Edits to a minibinder against a Burkholderiaceae protein-tyrosine-phosphatase

The target was a protein-tyrosine-phosphatase from Burkholderiaceae.

Target sequence: MIRNILVVCTGNLYRSPIAEALLQASLPDCEVRSAGLHAALGTLAPAVLKDMFAAQGLSRPHWAPWQIGAADVARADLLLVMEAAQKRELEKRFPAASGKTFLYGASAGGDIEDPHGGSVEMLRNCFEQIRSCVPGWVKRVDALNGARQHD

Starting binder sequence: MSKGVSYSDLFREMEKLEKKSKNPKVKKAYKAFLKYVFEGDLDEDDDDVAETLKGFHDKIKKLAKEDN

The predicted pose of the binder on its target:
């Protein structure tokens, strides 16, 4: 059963919060969370990102960046990273991540570029790139969990 | 009326075997199964996909027996 999904990026400010919210909206029976390999602890949620979420009817209960720990990795049934380098770092730091960690943007050409420090247009493109990957993840999770009956 | 083996039933059985086993070959085969699902072009209606998933299940069962 895939119940706990953890989405990981570097700072847990932009990419993983976007994927968390979009996957959670499409997988109501899962618990989707996000974390950072090097979380930007104490940083307020970016106002531009909160505005984009509001415009799309998306919300998160907690915006504070979360530093990934061993307990988070152990609890996750599925780990999703934004960059191939993050997969390597995560599995080196937490061996328990090996075999359940995959590249979020594989269907969109690989790594999802960090929009931090870029333009609003760069953030919008990142948002839409992350959105485009959601149907493929939902299909695979639903197939394993039996959310659709085969008759 | 009978049902065929569903992907979720295969997954649950393989997950159970992987959790019980101390055999690293079972662990490796289970990781290959997850890789197939999450990195491949999964089409639930494709008979070749169904055969491949059954193949992972058969392999994991065989390896789990060798653990004893």
């Amino acid at each position: 059963m895939i119940r706990n999904i953890l989405v990981v990026c570097t700072g847990n400010l932009y990419r993983s919060p976007i994927a968390e919210a979009l996957l959670q909206a499409s997988l109501p029976d899962c618990e989707v969370r996000s974390a950072g390999l090097h979380a930007a602890l104490g940083t307020l949620a970016p106002a531009v990102l909160k505005d984009m979420f509001a415009a799309q009817g998306l919300s998160r209960p907690h915006w504070a960046p979360w530093q990934i720990g061993a307990a988070d990795v152990a609890r996750a049934d599925l780990l999703l990273v934004m960059e191939a380098a993050q997969k390597r770092e995560l599995e080196k730091r937490f061996p328990a991540a090996s075999g359940k960690t995959f590249l979020y943007g594989a269907s969109a050409g690989g790594d999802i570029e960090d929009p931090h420090g870029g333009s609003v247009e760069m953030l919008r493109n990142c948002f839409e790139q992350i959105r485009s990957c959601v149907p493929g993840w939902v299909k695979r999770v639903d197939a394993l969990n039996g959310a659709r009956q085969h008759d | 009326m009978s049902k065929g083996v569903s992907y979720s039933d295969l997954f649950r059985e393989m997950e159970k075997l992987e959790k019980k086993s101390k055999n690293p070959k079972v662990k490796k085969a289970y990781k290959a199964f997850l890789k197939y699902v999450f990195e491949g072009d999964l089409d639930e209606d494709d008979d070749d996909v169904a055969e491949t998933l059954k193949g992972f299940h058969d392999k994991i069962k065989k390896l789990a027996k060798e653990d004893n």

All structures and binding outcomes described here were computed, and none was measured in an experiment.

Design 1, Phe11Tyr/Lys35Leu, ranked far worse than the starting binder. Phe11, in the binder's first helix, had packed against target Met1, Ile2 and Leu144, while Lys35, in the second helix, only grazed target Phe102. The variant could not be placed reliably on the target, so the loss could not be traced to either edit.

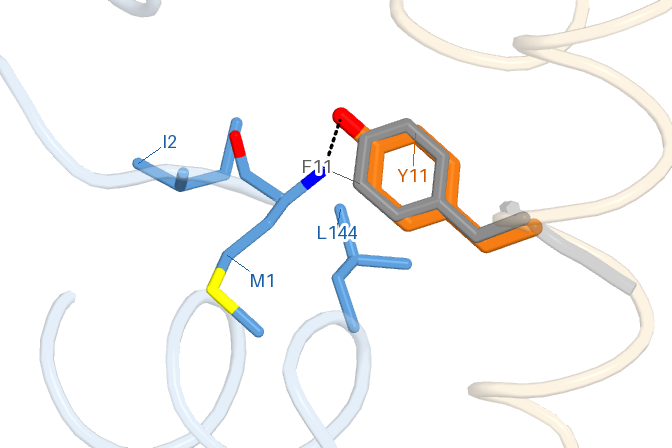
Phe11Tyr beside target Met1, Ile2 and Leu144, with the old side chain gray, the new one orange and target residues blue. Only one of the repeated predictions is pictured each time, with dashes for its possible hydrogen bonds; the text follows the consensus of the predictions, so the two can differ.

Design 2, Phe38Glu/Glu39Met, scored far below the starting binder and gave no dependable binding mode. In the second helix, Phe38 had nestled among target Ile2, Leu78, Phe102, Trp137, Arg140 and Leu144, and Glu39 had rested on Phe102. Putting a carboxylate into that largely nonpolar pocket was a plausible cause, although the edits were not separated.

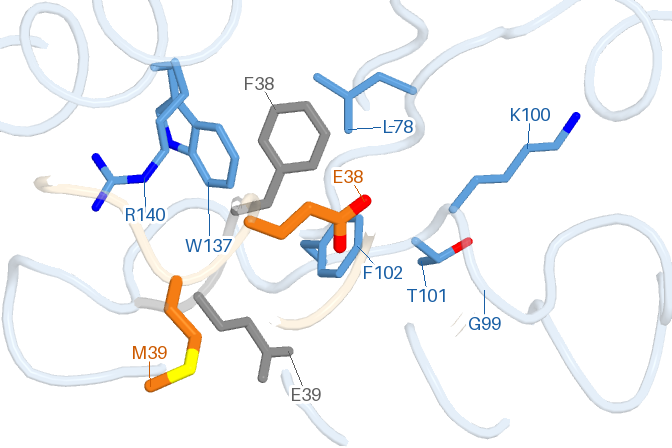
Phe38Glu/Glu39Met laid onto the earlier pose, near target Leu78, Phe102, Trp137 and Arg140.

Design 3, Phe11Pro/Phe38Met/Glu44Ser, ranked worse than the start. Pro11 kept only target Leu144 of its three partners, and proline may also have strained the helix. Met38 held most of the pocket and made a backbone hydrogen bond to target Arg140, but missed Ile2. Ser44, in the loop after the second helix, gave up the contact with target Ala143. New packing by binder Ser8, Glu15 and Phe33 apparently did not compensate.

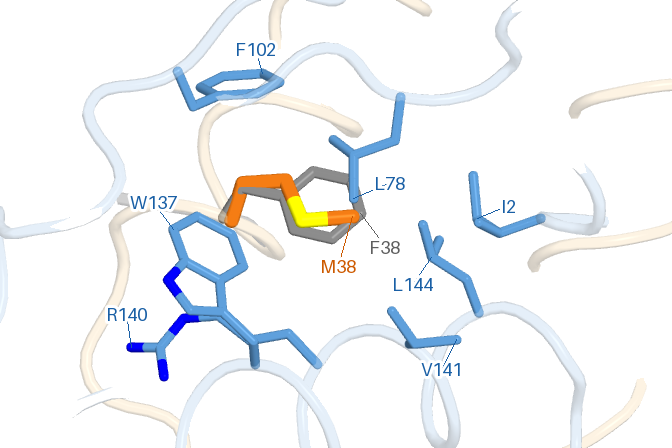
Phe38Met among target Ile2, Leu78, Phe102, Trp137, Arg140 and Leu144.

Design 4, Leu10Val/Glu15Tyr/Val37Ile, scored above the start and became the best design so far. Glu15, in the first helix, had hydrogen-bonded to the backbone of target Met1, whereas Tyr15 both packed against and hydrogen-bonded to target Asp77. Tyrosine plausibly suited this acidic neighbor, offering a ring and a hydrogen-bond donor in place of a like charge. Ile37, in the second helix, preserved the valine's packing on target Arg140 and Leu144 and its backbone bond to Arg140. Position 10 made no lasting contact either way.

Elsewhere, binder Ser8 gained a backbone-to-backbone hydrogen bond with target Ala143, and binder Phe33 and Leu34 reached target Leu144 and Lys100, respectively, though Phe38 lost Ile2. No single edit could be credited, and all three were carried forward.

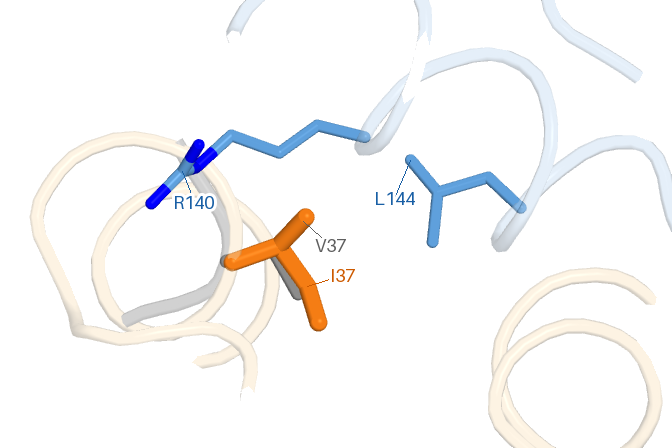
Val37Ile beside target Arg140 and Leu144.

Design 5, Phe11Asn/Ile37His, was predicted to be harmless, ranking about level with design 4, and was not retained. Asn11 touched only target Leu144. His37 kept the isoleucine's contacts and added a hydrogen bond to the backbone of target Arg140. Binder Lys31 gained target Ser98, while binder Tyr7 and Glu39 lost their packing. The gains may have offset the losses, and a large nonpolar residue at position 11 was evidently not essential in this combination.

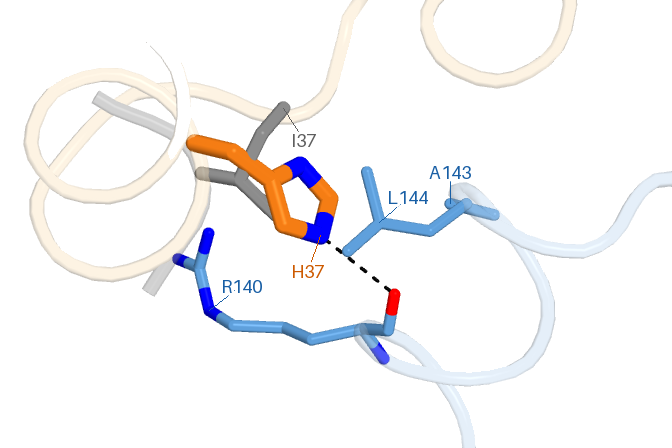
Ile37His near target Arg140, Ala143 and Leu144.

The single edit in design 6, Glu44Leu, was predicted to be harmful relative to design 4. Glu44 by then had no persistent target contact, and the leucine packed against target Lys139. However, binder Phe33 and Ile37 both lost target Leu144, and binder Leu42 lost its packing on Lys139. The new loop contact seemed to come at the expense of more useful ones.

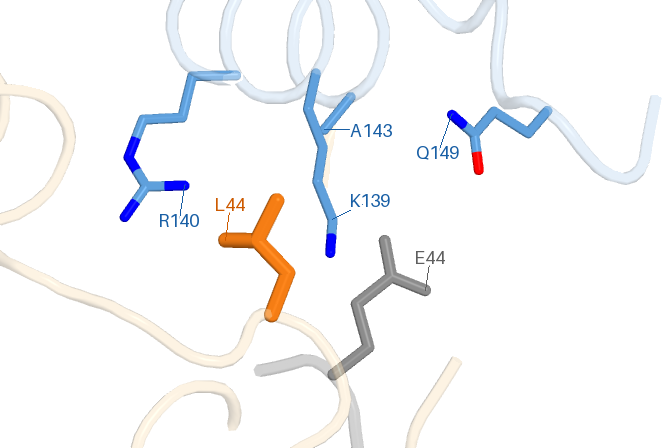
Glu44Leu near target Lys139, Arg140, Ala143 and Gln149.

Design 7, Ser8Leu/Ile37Gln/Glu39Tyr, ranked far worse than design 4. All three positions had met the target: Ser8 through its backbone at Ala143, Ile37 at Arg140 and Leu144, and Glu39 at Phe102. No trustworthy complex emerged. Bulkier side chains at positions 8 and 39 may have crowded the interface, but the cause remained unresolved.

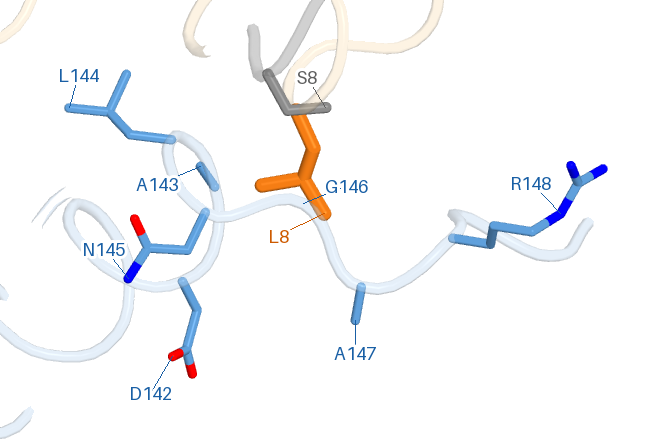
Ser8Leu laid onto the earlier pose, near target Ala143, Leu144, Asn145 and Gly146.

With Glu44Gln, design 8 scored about the same as design 4, which remained the best design so far. Neither side chain engaged the target steadily, though neighboring binder Asp43 gained a salt bridge to target Lys139. The charge at position 44 thus appeared dispensable, and a polar residue of similar size was better tolerated than leucine.

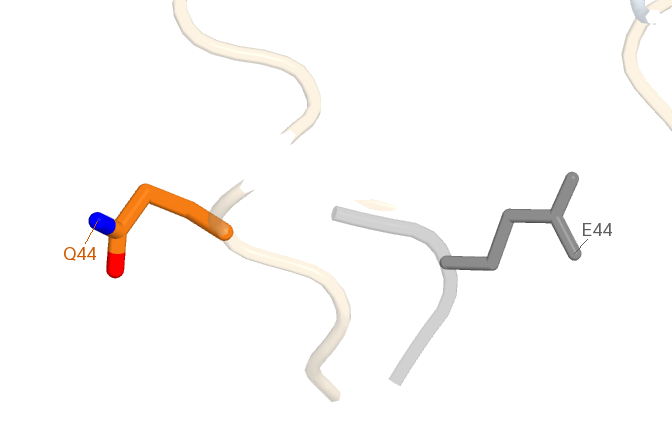
Glu44Gln with the old binder laid onto the new pose and no target residue close enough to be drawn.

In design 9, Tyr7Ala was predicted to be helpful, and it was added to the best design so far. Alanine at this first-helix position still packed against target Ala143. Binder Ser8 gained packing on target Leu144, while binder Leu42 stopped packing on target Lys139 and Arg140. Removing the ring may have let the start of the helix settle more comfortably against the target helix.

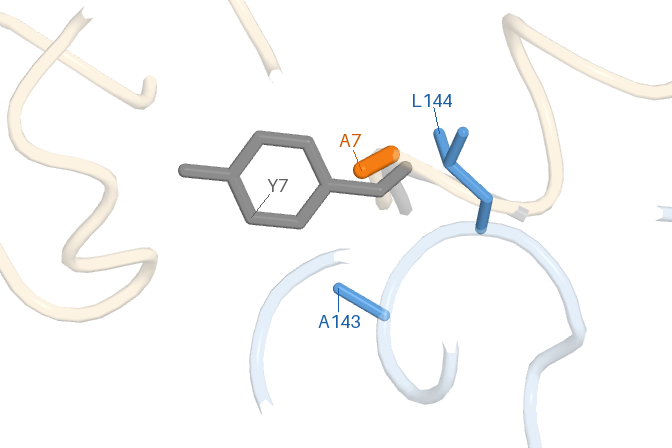
Tyr7Ala beside target Ala143 and Leu144.

Design 10, Ser8Ala, ranked level with design 9 and was set aside. Alanine reproduced both the backbone hydrogen bond to target Ala143 and the packing on target Leu144. The serine hydroxyl therefore appeared to contribute little.

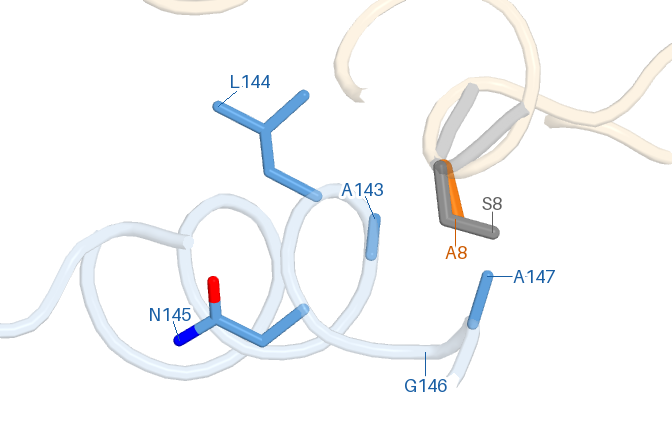
Ser8Ala beside the target stretch from Ala143 to Ala147.

Design 11, Ile37Met/Phe38Tyr/Asp41Glu, scored far below design 9. The binder adopted a different pose. Tyr38 left target Leu78, Arg140 and Leu144, packed on Phe102, Leu103, Ala106 and Trp137, and hydrogen-bonded to the Leu103 backbone. Met37 kept its backbone bond to target Arg140 but now packed on Phe102, and Glu41 lost the aspartate's faint loop contact with Arg140. The original pocket may have had no place for a hydroxyl, although the other edits could also have driven the shift.

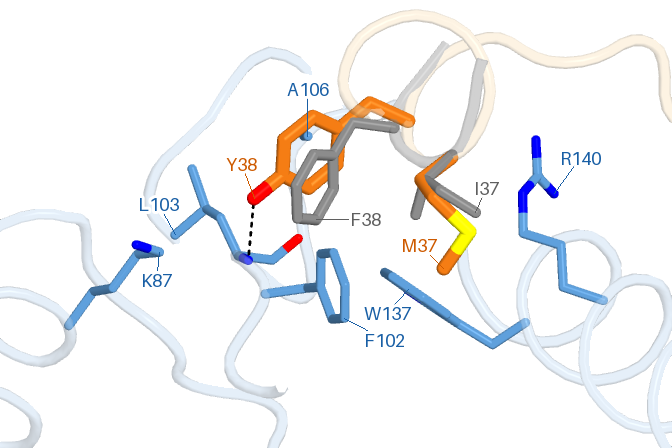
Phe38Tyr and Ile37Met near target Phe102, Leu103, Ala106, Trp137 and Arg140, with the old binder laid onto the new pose.

Design 12, Phe11Met/Ile37Ala, ranked better than design 9, and both edits entered the best design so far. Met11 retained target Met1, Ile2 and Leu144. Ala37 no longer packed on target Arg140 but kept its backbone bond to that residue and its contact with Leu144. Binder Phe38 regained target Ile2, while binder Ser8 lost Leu144 and binder Leu42 lost a backbone bond to Lys139. A flexible methionine and a compact alanine may together have let Phe38 seat more fully.

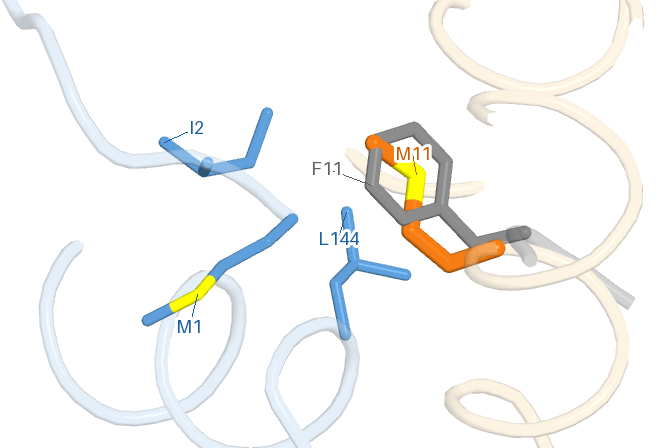
Phe11Met beside target Met1, Ile2 and Leu144.

Design 13, Lys3Asn/Glu18Asn/Asp58Lys, was predicted to be very harmful relative to design 12. These positions, in the N-terminal loop, first helix and third helix, had no regular contact with the target, yet the variant could not be docked with confidence. The contacts did not explain this result.

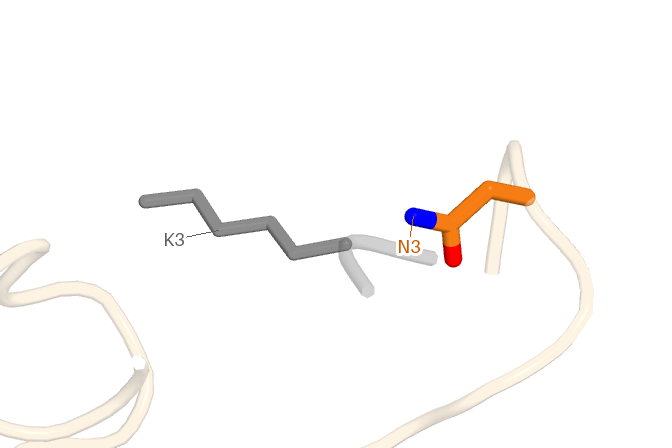
Lys3Asn laid onto the earlier pose, with no target residue close enough to be drawn.

Design 14, Met11Leu/Lys35Ile/Phe38Met, ranked far worse than design 12. Leu11 kept the methionine's partners, and Ile35 packed on target Phe102, which the lysine had only brushed. As in design 3, Met38 made a backbone bond to target Arg140 but missed Ile2. The hydrogen bonds from binder Tyr15 to target Asp77 and from binder Ala37 to Arg140 disappeared. This was consistent with methionine filling the pocket less well than phenylalanine, though a nonpolar residue at position 35 had also accompanied the decline in design 1.

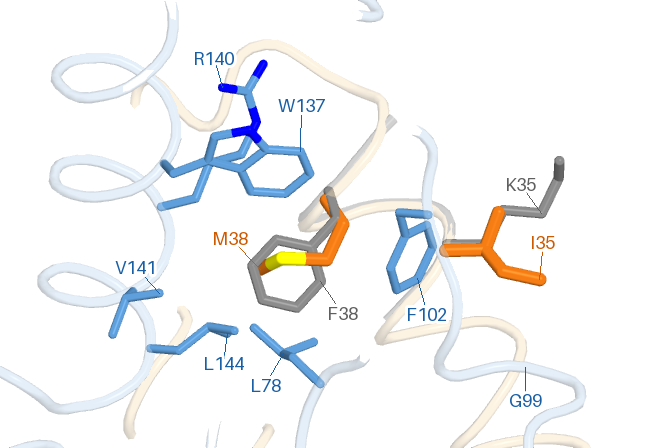
Phe38Met and Lys35Ile near target Leu78, Phe102, Trp137, Arg140 and Leu144.

The edits in design 15, Ser8Ala/Asn23Asp/Ala50Ile, were together predicted to be harmless but no better than design 12, and were dropped. Ala8 again preserved the backbone bond to target Ala143. Position 23, in a loop, and position 50, in the third helix, had no sustained target contact before or after.

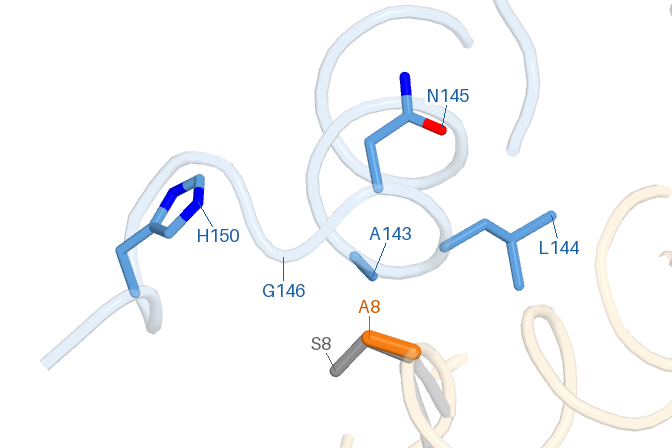
Ser8Ala near target Ala143, Leu144, Asn145, Gly146 and His150.

Design 16, Lys54Val, scored far below design 12. Lys54 lay in the third helix without a stable target contact, but the variant had no reliable placement. Valine favors helices less than lysine and may have disturbed the binder's fold, though the contacts offered no explanation.

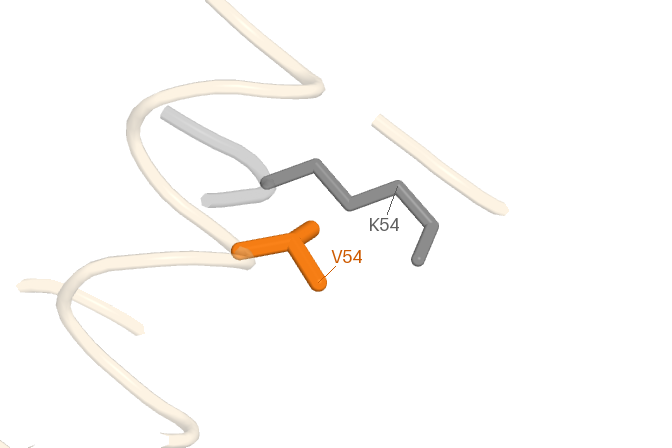
Lys54Val, with no target residue close enough to be drawn.

Design 12 was the best overall. It carried Tyr7Ala/Leu10Val/Phe11Met/Glu15Tyr/Val37Ala, ranked far better than the start and had a confidently predicted interface.

Final binder sequence: MSKGVSASDVMREMYKLEKKSKNPKVKKAYKAFLKYAFEGDLDEDDDDVAETLKGFHDKIKKLAKEDN

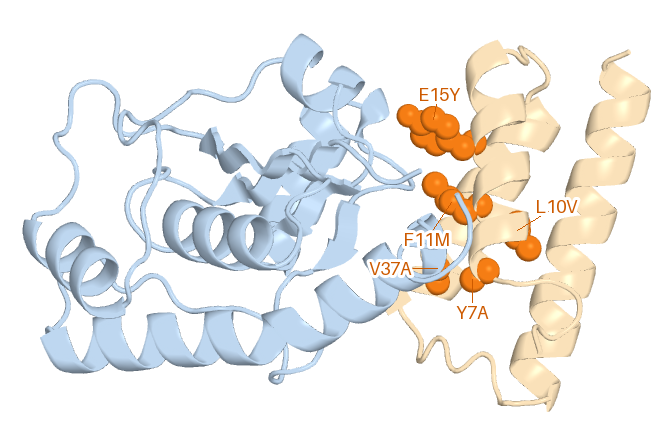
The final complex, with the target pale blue, the binder pale orange and side chains differing from the start shown as orange spheres.

The predictions favored a binder anchored by Phe38 in the pocket formed by target Ile2, Leu78, Phe102, Trp137, Arg140 and Leu144. Every design that replaced it ranked worse, although always alongside other edits. Around this anchor, the favored arrangement had flexible, nonpolar Met11 against target Met1, Ile2 and Leu144, and Tyr15 hydrogen-bonding to target Asp77. Binder Lys31, Phe33, Leu34 and Glu39 supplied packing on target Ser98 to Lys100, Phe102 and Leu144. Target Arg140 was held by the backbones of binder residues 37 and 40 and by a salt bridge from binder Asp41.

Small side chains were favored near target Ala143 and Leu144: alanine at binder position 7, serine or alanine at 8, and alanine at 37, though that position also accepted larger residues. The predictions argued against leucine at 44 and valine at 54 and, less conclusively, against nonpolar replacements for Lys35. They also favored caution away from the interface, where some edits sharply weakened predicted binding.